# Fitting a nanobody to a DUF429 protein

This site mixes greasy side chains on helices and strands with loops rich in charged and polar groups. A binder has to cover the former without burying the latter unpartnered. The target is a DUF429 domain-containing protein from Fervidicoccus, possibly a single domain of it, and the binder is a 117-residue nanobody. All structures and binding outcomes here are computed, so experiments might tell a different story.

Target: MNSDLGKNRNLNLVTEKIMVFGIDLSLNRPSSICLHSWNEKKLQLVKVDGEEAILSVILSKSEDYDYLLVAIDAPLSLNEESGFRDLDRLALSLGCKVLPISMEPMKKLAETGSRLSMRIKNLLKNAIVFETHPWSAAKLLGFSNTEEMVEKILGIHLRGDDADAAACCLVGSMLLLGKAAELVSEDGEDIFVIPEVVQ

Starting nanobody: DVQLVESGGGVVQPGGSLRLSCVASGYTFSLFSFGWYRQAPGKEREKVAHIGIFGYTNYADSAKGRFTISRDESKNTVYLQMNSLRPEDTAAYYCRAYDQTRGNAYWGQGTLVTVSS

Backbone model:
Amino acid sequence: MNSDLGKNRNLNLVTEKIMVFGIDLSLNRPSSICLHSWNEKKLQLVKVDGEEAILSVILSKSEDYDYLLVAIDAPLSLNEESGFRDLDRLALSLGCKVLPISMEPMKKLAETGSRLSMRIKNLLKNAIVFETHPWSAAKLLGFSNTEEMVEKILGIHLRGDDADAAACCLVGSMLLLGKAAELVSEDGEDIFVIPEVVQ
Amino acid sequence: DVQLVESGGGVVQPGGSLRLSCVASGYTFSLFSFGWYRQAPGKEREKVAHIGIFGYTNYADSAKGRFTISRDESKNTVYLQMNSLRPEDTAAYYCRAYDQTRGNAYWGQGTLVTVSS
């Protein structure tokens, strides 16, 4: 029974200007970024190549918004002894299909993700950065994949990496609505966000 | 810069209740996540409860169902309501704030909870 998750929401959504970023981080091809202006109900997608370009997109919105929520489909920390982080084990226990960061492709992705997260936090004092897993989010909500989830919930026909980025934006939006679980590492510093499972 | 002041500790009988408070001063309260930790004599400090910047709560198994963490933005205060207290809950309880945008952590001085008959 999943009875106590997500009860105490304090963010005032009506008065804050919030930009939600959903990032499908890629090392081998351009990364997809979904930009969702929460207050204007406006969503757009861009593709950019490399960490510098990702930062430029995020920075371009920093002065126009009170908060930036940055949802990234990648591990954002490297501190593991057994290949799974403590955060990974929590996510697995809730049905997420995360991979161990000791795997070579995941290790490189985690290195890039953690560096990106650190750089965002260093450059911006109004950015809240968190990890998510859009494929698992779709499954937990009962969809076959991110394309179906985005189509059914947002009414938008997207494919591949763009659908994954939009799904990350959707998870960030669910967090703002009090409909997402905010999993936290043992040291209380790293955040993994997934949709809250309704009983 | 950021100061956390806990209060509400004391001596209580088994089965009793206590409400701990953590008043935060300094930076913007809304950008902090908060946790309650405890340390019994001779033991390692352990997380008891956590509340995120969006109000999502997490509890250690030992606290689940008995303790409730909450935050009041208007008072810059985090609470830990402890019900059905047991002797093994006896510990120093610490409030921890983590600035999610800057990556800095802050600790309060602690408040003592003693559960004994």

Residues are numbered sequentially along each chain, without antibody-specific numbering. Each step mutates the baseline, the best design so far.

## CDR3 and the charged loops

Step 1. Binder Arg102 rests against target Lys125. Does R102G undermine what the baseline does well?

Prediction: Yes, it undermines binding. The variant has no reliable pose, so its contacts cannot be read. Losing the side chain or loosening the loop could be responsible. Arg102 stays.

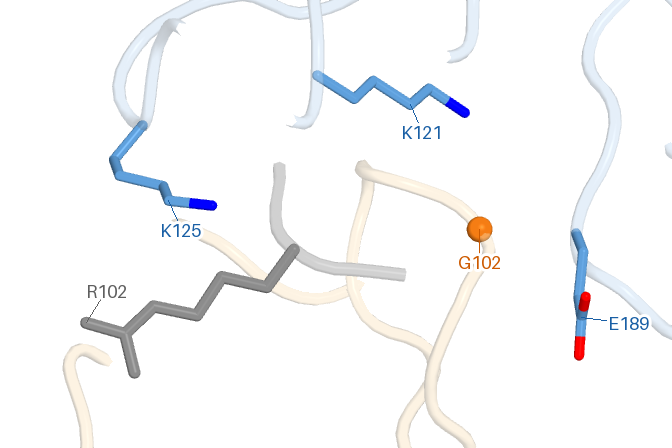
R102G laid onto the earlier design's pose, with the old side chain gray, the new residue orange, and target Lys121, Lys125 and Glu189 blue. The close-ups each come from a single predicted structure, whose polar contacts are dashed; the text follows the consensus of the predictions, so the two can differ.

Step 2. Binder Tyr98 packs against target Glu189. Would swapping the baseline for the Y98T variant improve binding?

Prediction: No, it is a setback. The complex is too uncertain to interpret, but threonine is probably too short to cover the surface the ring reaches. Tyr98 stays.

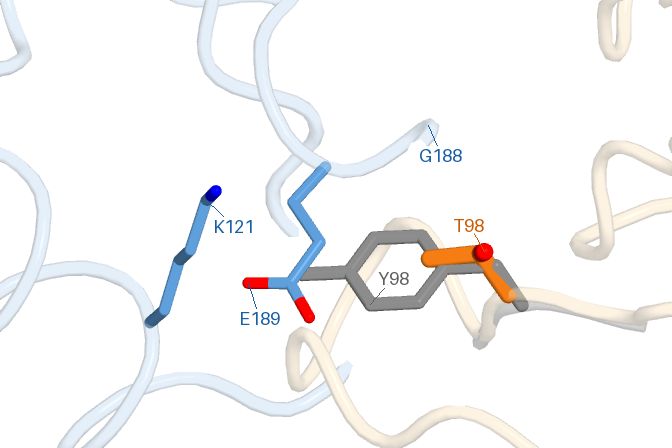
Y98T with target Lys121, Gly188 and Glu189.

Step 3. Binder Arg96 forms a salt bridge with target Glu189 and a hydrogen bond to the backbone of Asp187. Would R96Q make binding worse or better?

Prediction: Worse. No dependable pose emerges. Glutamine can donate hydrogen bonds, but it lacks the charge and reach that seem to suit this acidic loop. Arg96 stays.

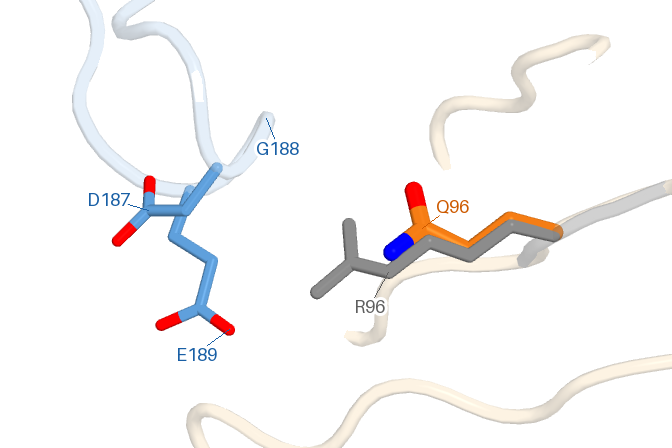
R96Q laid onto the earlier design's pose, near target Asp187, Gly188 and Glu189.

## CDR2 and the leucine-rich patch

Step 4. Binder Phe54 sits among target Leu11, Leu69, Ile128, Leu175, Leu176 and Glu182. What does F54Y do to binding?

Prediction: It weakens binding, and the nanobody's placement becomes uncertain. The rigid ring may hold its added hydroxyl where no partner is available. Phe54 stays.

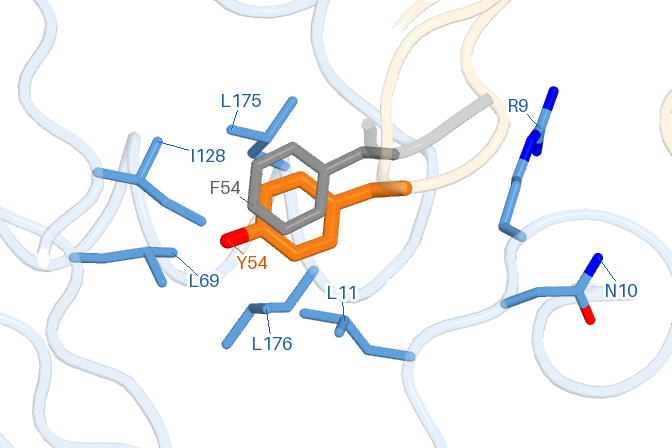
F54Y among target residues including Leu11, Leu69, Ile128, Leu175 and Leu176.

Step 5. How would F54M, which puts a flexible nonpolar chain into the same largely greasy patch, change engagement with the target?

Prediction: It weakens engagement, again without a trustworthy pose. Methionine may give up the ring's broad packing while offering no strong polar interaction in return. The baseline is unchanged.

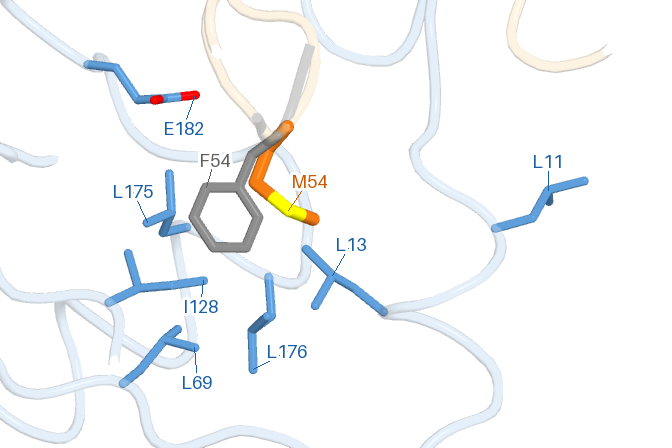
F54M among target residues including Leu11, Ile128, Leu175, Leu176 and Glu182.

Step 6. F54Q replaces that same ring, and its leucine contacts, with an amide. Would dropping it from the panel mean missing a better binder?

Prediction: Yes, it binds better. Gln54 hydrogen-bonds to the backbone of target Asn10 and Leu176 and packs against Arg9, Asn10 and Leu175, while its own backbone bonds to Glu182. Elsewhere, binder Tyr56 gains contact with target Glu196, and binder Thr101 stops packing against target Lys125. A flexible amide can probably satisfy backbone groups that neither tyrosine nor methionine serves. F54Q joins the baseline.

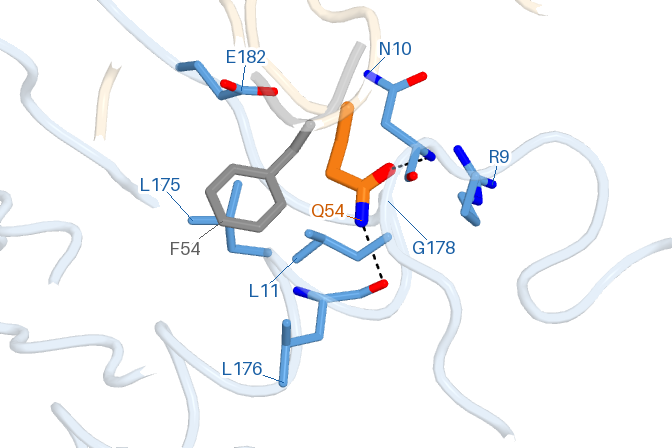
F54Q with target residues including Arg9, Asn10, Leu175, Leu176 and Glu182.

## The surface around target Lys125 and Ile128

Step 7. With Gln54 in place, binder Arg102 still leans on target Lys125. Does R102G undermine this baseline?

Prediction: Yes, it undermines binding severely. No credible pose remains to show why, though this design may depend on the arginine to steady CDR3. Arg102 stays.

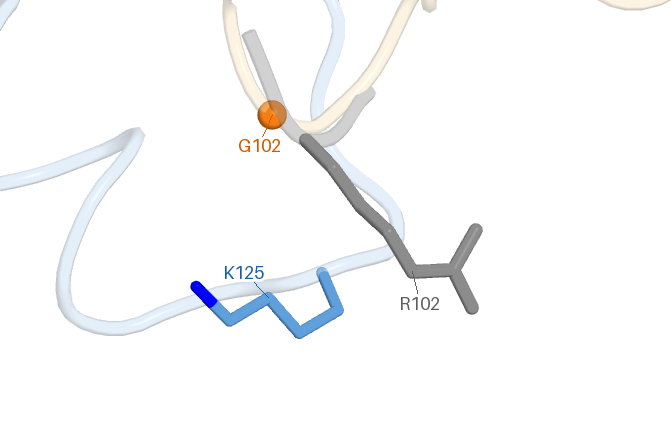
R102G laid onto the earlier design's pose, beside target Lys125.

Step 8. Binder Ile53 now packs against target Leu175, and its backbone hydrogen-bonds to Glu182. Would switching to the I53Y variant improve binding?

Prediction: No, it is a major setback. The model cannot place the variant with confidence. A bulky ring plausibly crowds the interface and displaces the CDR2 backbone. Ile53 stays.

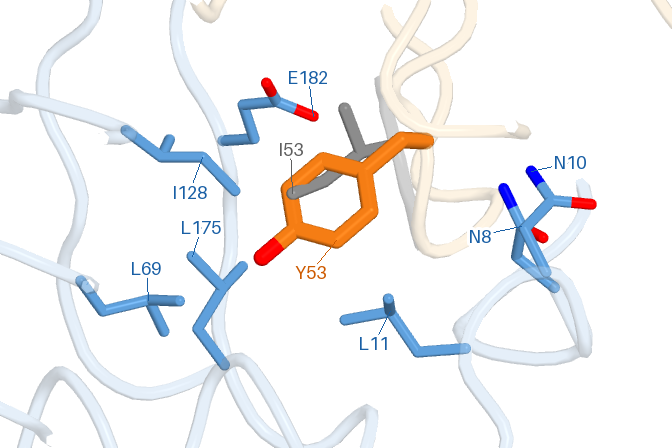
I53Y with target residues including Leu11, Ile128, Leu175 and Glu182.

Step 9. Binder Thr101 hydrogen-bonds to the backbone of target Lys125 and touches Asn126 and Ile128. Would T101I make binding worse or better?

Prediction: Much worse, with no reliable pose. Isoleucine keeps threonine's branching but replaces the hydroxyl with a larger nonpolar group, so a lost hydrogen bond or crowding is the likely cost. Thr101 stays.

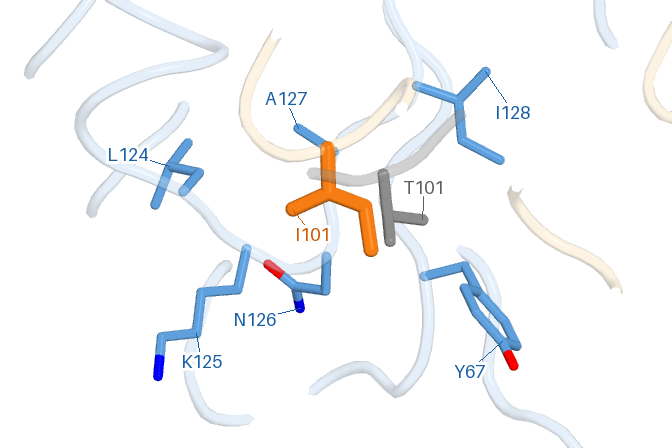
T101I with target residues including Tyr67, Lys125, Asn126 and Ile128.

## The CDR1 edge and CDR3

Step 10. Binder Ser30 only grazes target Asn10 and Leu11. What does S30R do to binding?

Prediction: It strengthens binding. Arg30 forms a salt bridge with target Glu16, and binder Gln54 gains packing against target Gly178. The long, positive side chain appears to reach a partner that serine cannot. S30R is carried forward.

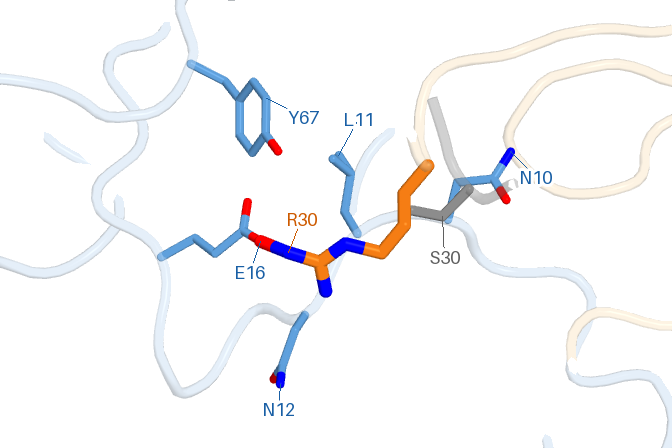
S30R with target residues including Asn10, Leu11 and Glu16.

Step 11. The baseline now carries Arg30 and Gln54, and its Arg102 still touches target Lys125. How would R102G change engagement here?

Prediction: It strengthens engagement. Gly102 merely brushes target Lys121, Leu124, Lys125 and Ala127, so new contacts do not explain the gain. Only S30R separates this variant from that of step 7. Perhaps, once Arg30 helps hold the pose, removing a positive charge beside the target's lysines pays off. R102G is adopted.

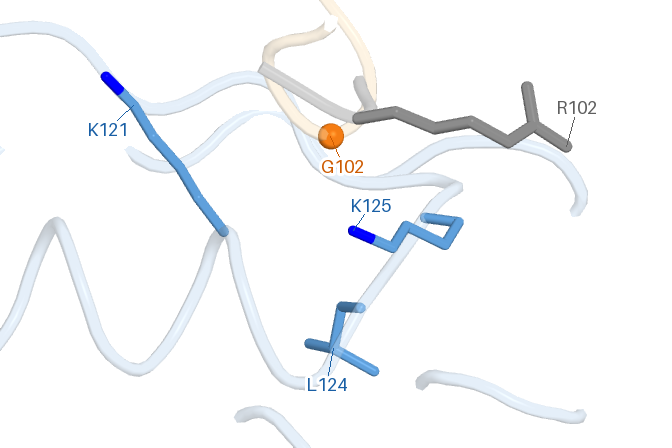
R102G with target Lys121, Leu124 and Lys125.

Step 12. Binder Tyr98 lies against target Glu189, and binder Gln100 against target Ile128. Would passing over Y98W+Q100R mean missing a better binder?

Prediction: Yes, it binds far better. Trp98 packs on target Gly188 and hydrogen-bonds to its backbone and to Glu189. Arg100 lies against target Ile128 and Ile191 and also bonds to the Gly188 backbone. Binder Arg96 gives up its contacts with Gly188, while the backbone of binder Gly102 gains a hydrogen bond to target Lys125.

Both new side chains combine a large packing surface with hydrogen-bond donors, which likely suits this acidic loop and its nonpolar neighbors. Neither is tested alone, so the credit is shared, and both are kept.

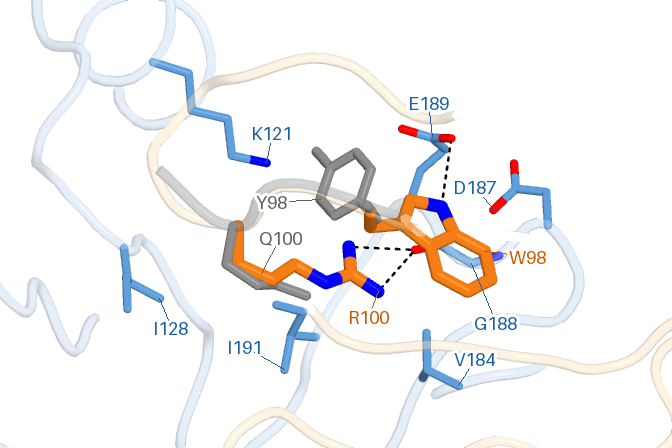
Y98W+Q100R with target residues including Ile128, Gly188, Glu189 and Ile191.

## Across the three binding loops

Step 13. Binder Tyr27 makes slight contact with target Asn10, and the backbone of binder Gly102 bonds to target Lys125. Does Y27F+G102I undermine the baseline?

Prediction: Yes, it undermines binding. Phe27 has no stable contact with the target, and Ile102 packs against Lys125 without the backbone bond. The branched side chain may restrict the loop, but either mutation could be responsible. Neither is kept.

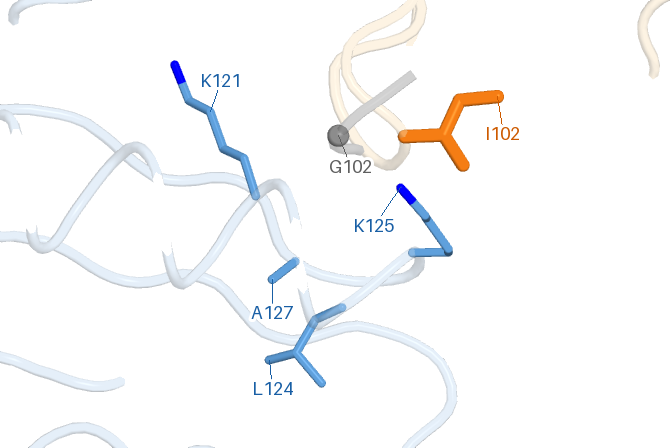
G102I with target Lys121, Leu124, Lys125 and Ala127.

Step 14. Binder Leu31 nestles against target Leu11, Tyr67 and Ile128. Would exchanging the baseline for the L31T variant improve binding?

Prediction: No, it is a lateral change. Thr31 keeps Tyr67 and Ile128 but loses Leu11. Binder Lys47 gains packing on target Val184, while binder Gln54 loses target Gly178 and binder Gly102 loses its bond to target Lys125. These shifts may roughly cancel, and Leu31 stays.

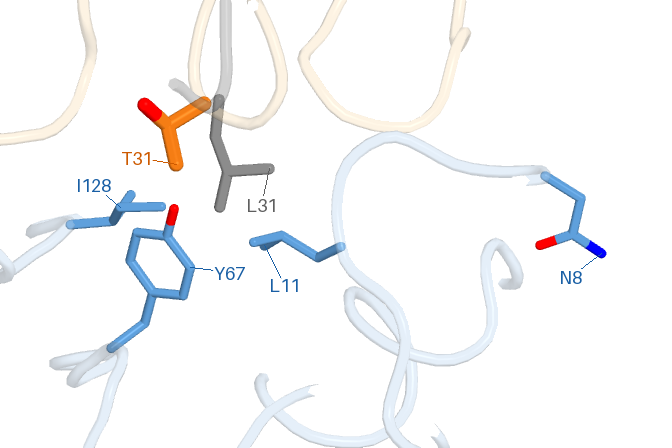
L31T with target Asn8, Leu11, Tyr67 and Ile128.

Step 15. Binder Tyr56 covers target Ala181, Glu182 and Glu196. Would Y56K make binding worse or better?

Prediction: Worse. Lys56 forms a salt bridge with Glu196, hydrogen-bonds to the backbone of target Gly178 and packs against these residues and Glu182, but loses Ala181. An exposed ion pair competes with water and probably fails to repay the loss of the ring's flat packing. Tyr56 stays.

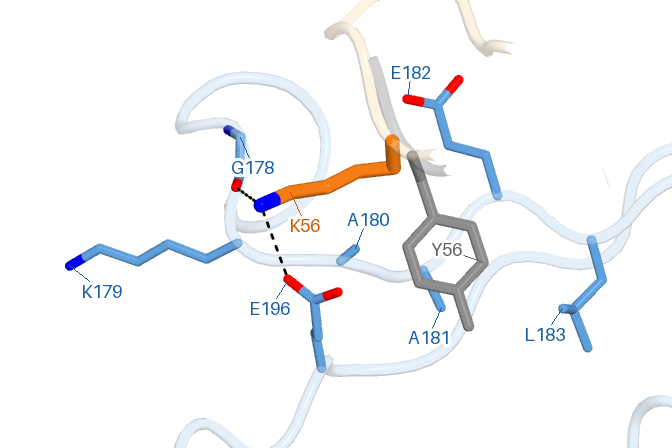
Y56K with target residues including Gly178, Ala181, Glu182 and Glu196.

Step 16. Binder Tyr27 skims target Asn10, and binder Gly52 skims target Glu182. What does Y27F+G52F do to binding?

Prediction: It weakens binding sharply and leaves the pose unresolved. A ring at position 52 might collide with the target strand, but Y27F is never tested alone, so the cause remains open. Both mutations are set aside.

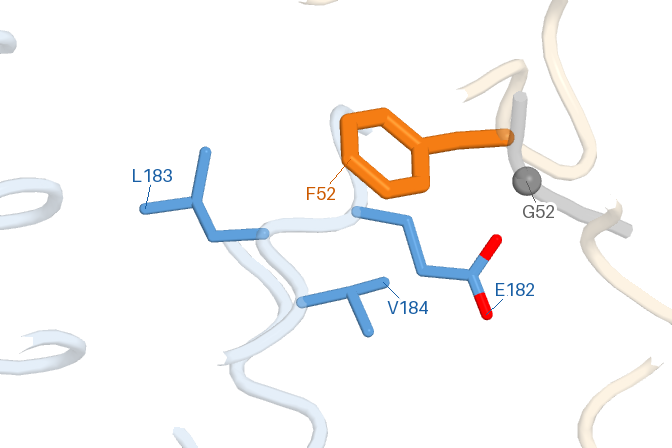
G52F with target Glu182, Leu183 and Val184.

## The assembled interface

The best design overall is the one from step 12, carrying S30R+F54Q+Y98W+Q100R+R102G. It is predicted to bind far better than the starting nanobody, with a confidently modelled interface.

Final nanobody: DVQLVESGGGVVQPGGSLRLSCVASGYTFRLFSFGWYRQAPGKEREKVAHIGIQGYTNYADSAKGRFTISRDESKNTVYLQMNSLRPEDTAAYYCRAWDRTGGNAYWGQGTLVTVSS

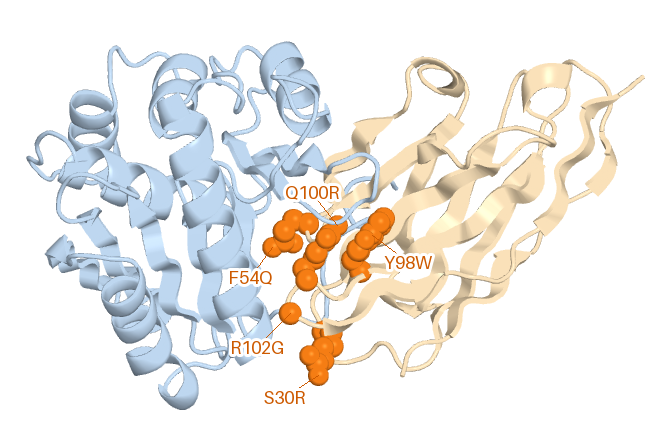
The whole final complex, with the target pale blue, the binder pale orange, and side chains that differ from the start as orange spheres.

## What this target wants

At the target's acidic loop, Asp187 to Glu189, the predictions favor long or broad hydrogen-bond donors: binder Arg96 for the salt bridge, with Trp98 and Arg100 as a pair. Near target Lys125 they favor a small polar residue, Thr101, and they favor Gly102 only once Arg30 is present. Arginine is preferred to serine at position 30, although its salt bridge to target Glu16 is not evident in the final model.

In CDR2, the predictions favor compact Ile53 against target Leu175, the Gln54 amide against the backbone of target Leu175 and Leu176, and the Tyr56 ring over target Ala181 and Glu182. Binder position 31 accepts leucine or threonine against target Tyr67 and Ile128. The binder's framework also takes part, with Tyr37 and Lys47 bonding to the target backbone around Val184 and Glu186, though neither is mutated here.

The predictions disfavor removing the binder's charge at 96, shrinking 98 to threonine, making 101 greasy, putting tyrosine at 53, or using tyrosine or methionine at 54. They also disfavor trading the ring at 56 for lysine, and pairing Phe27 with bulk at 52 or 102. Overall, they favor side chains that pack closely while also satisfying the target's exposed backbone.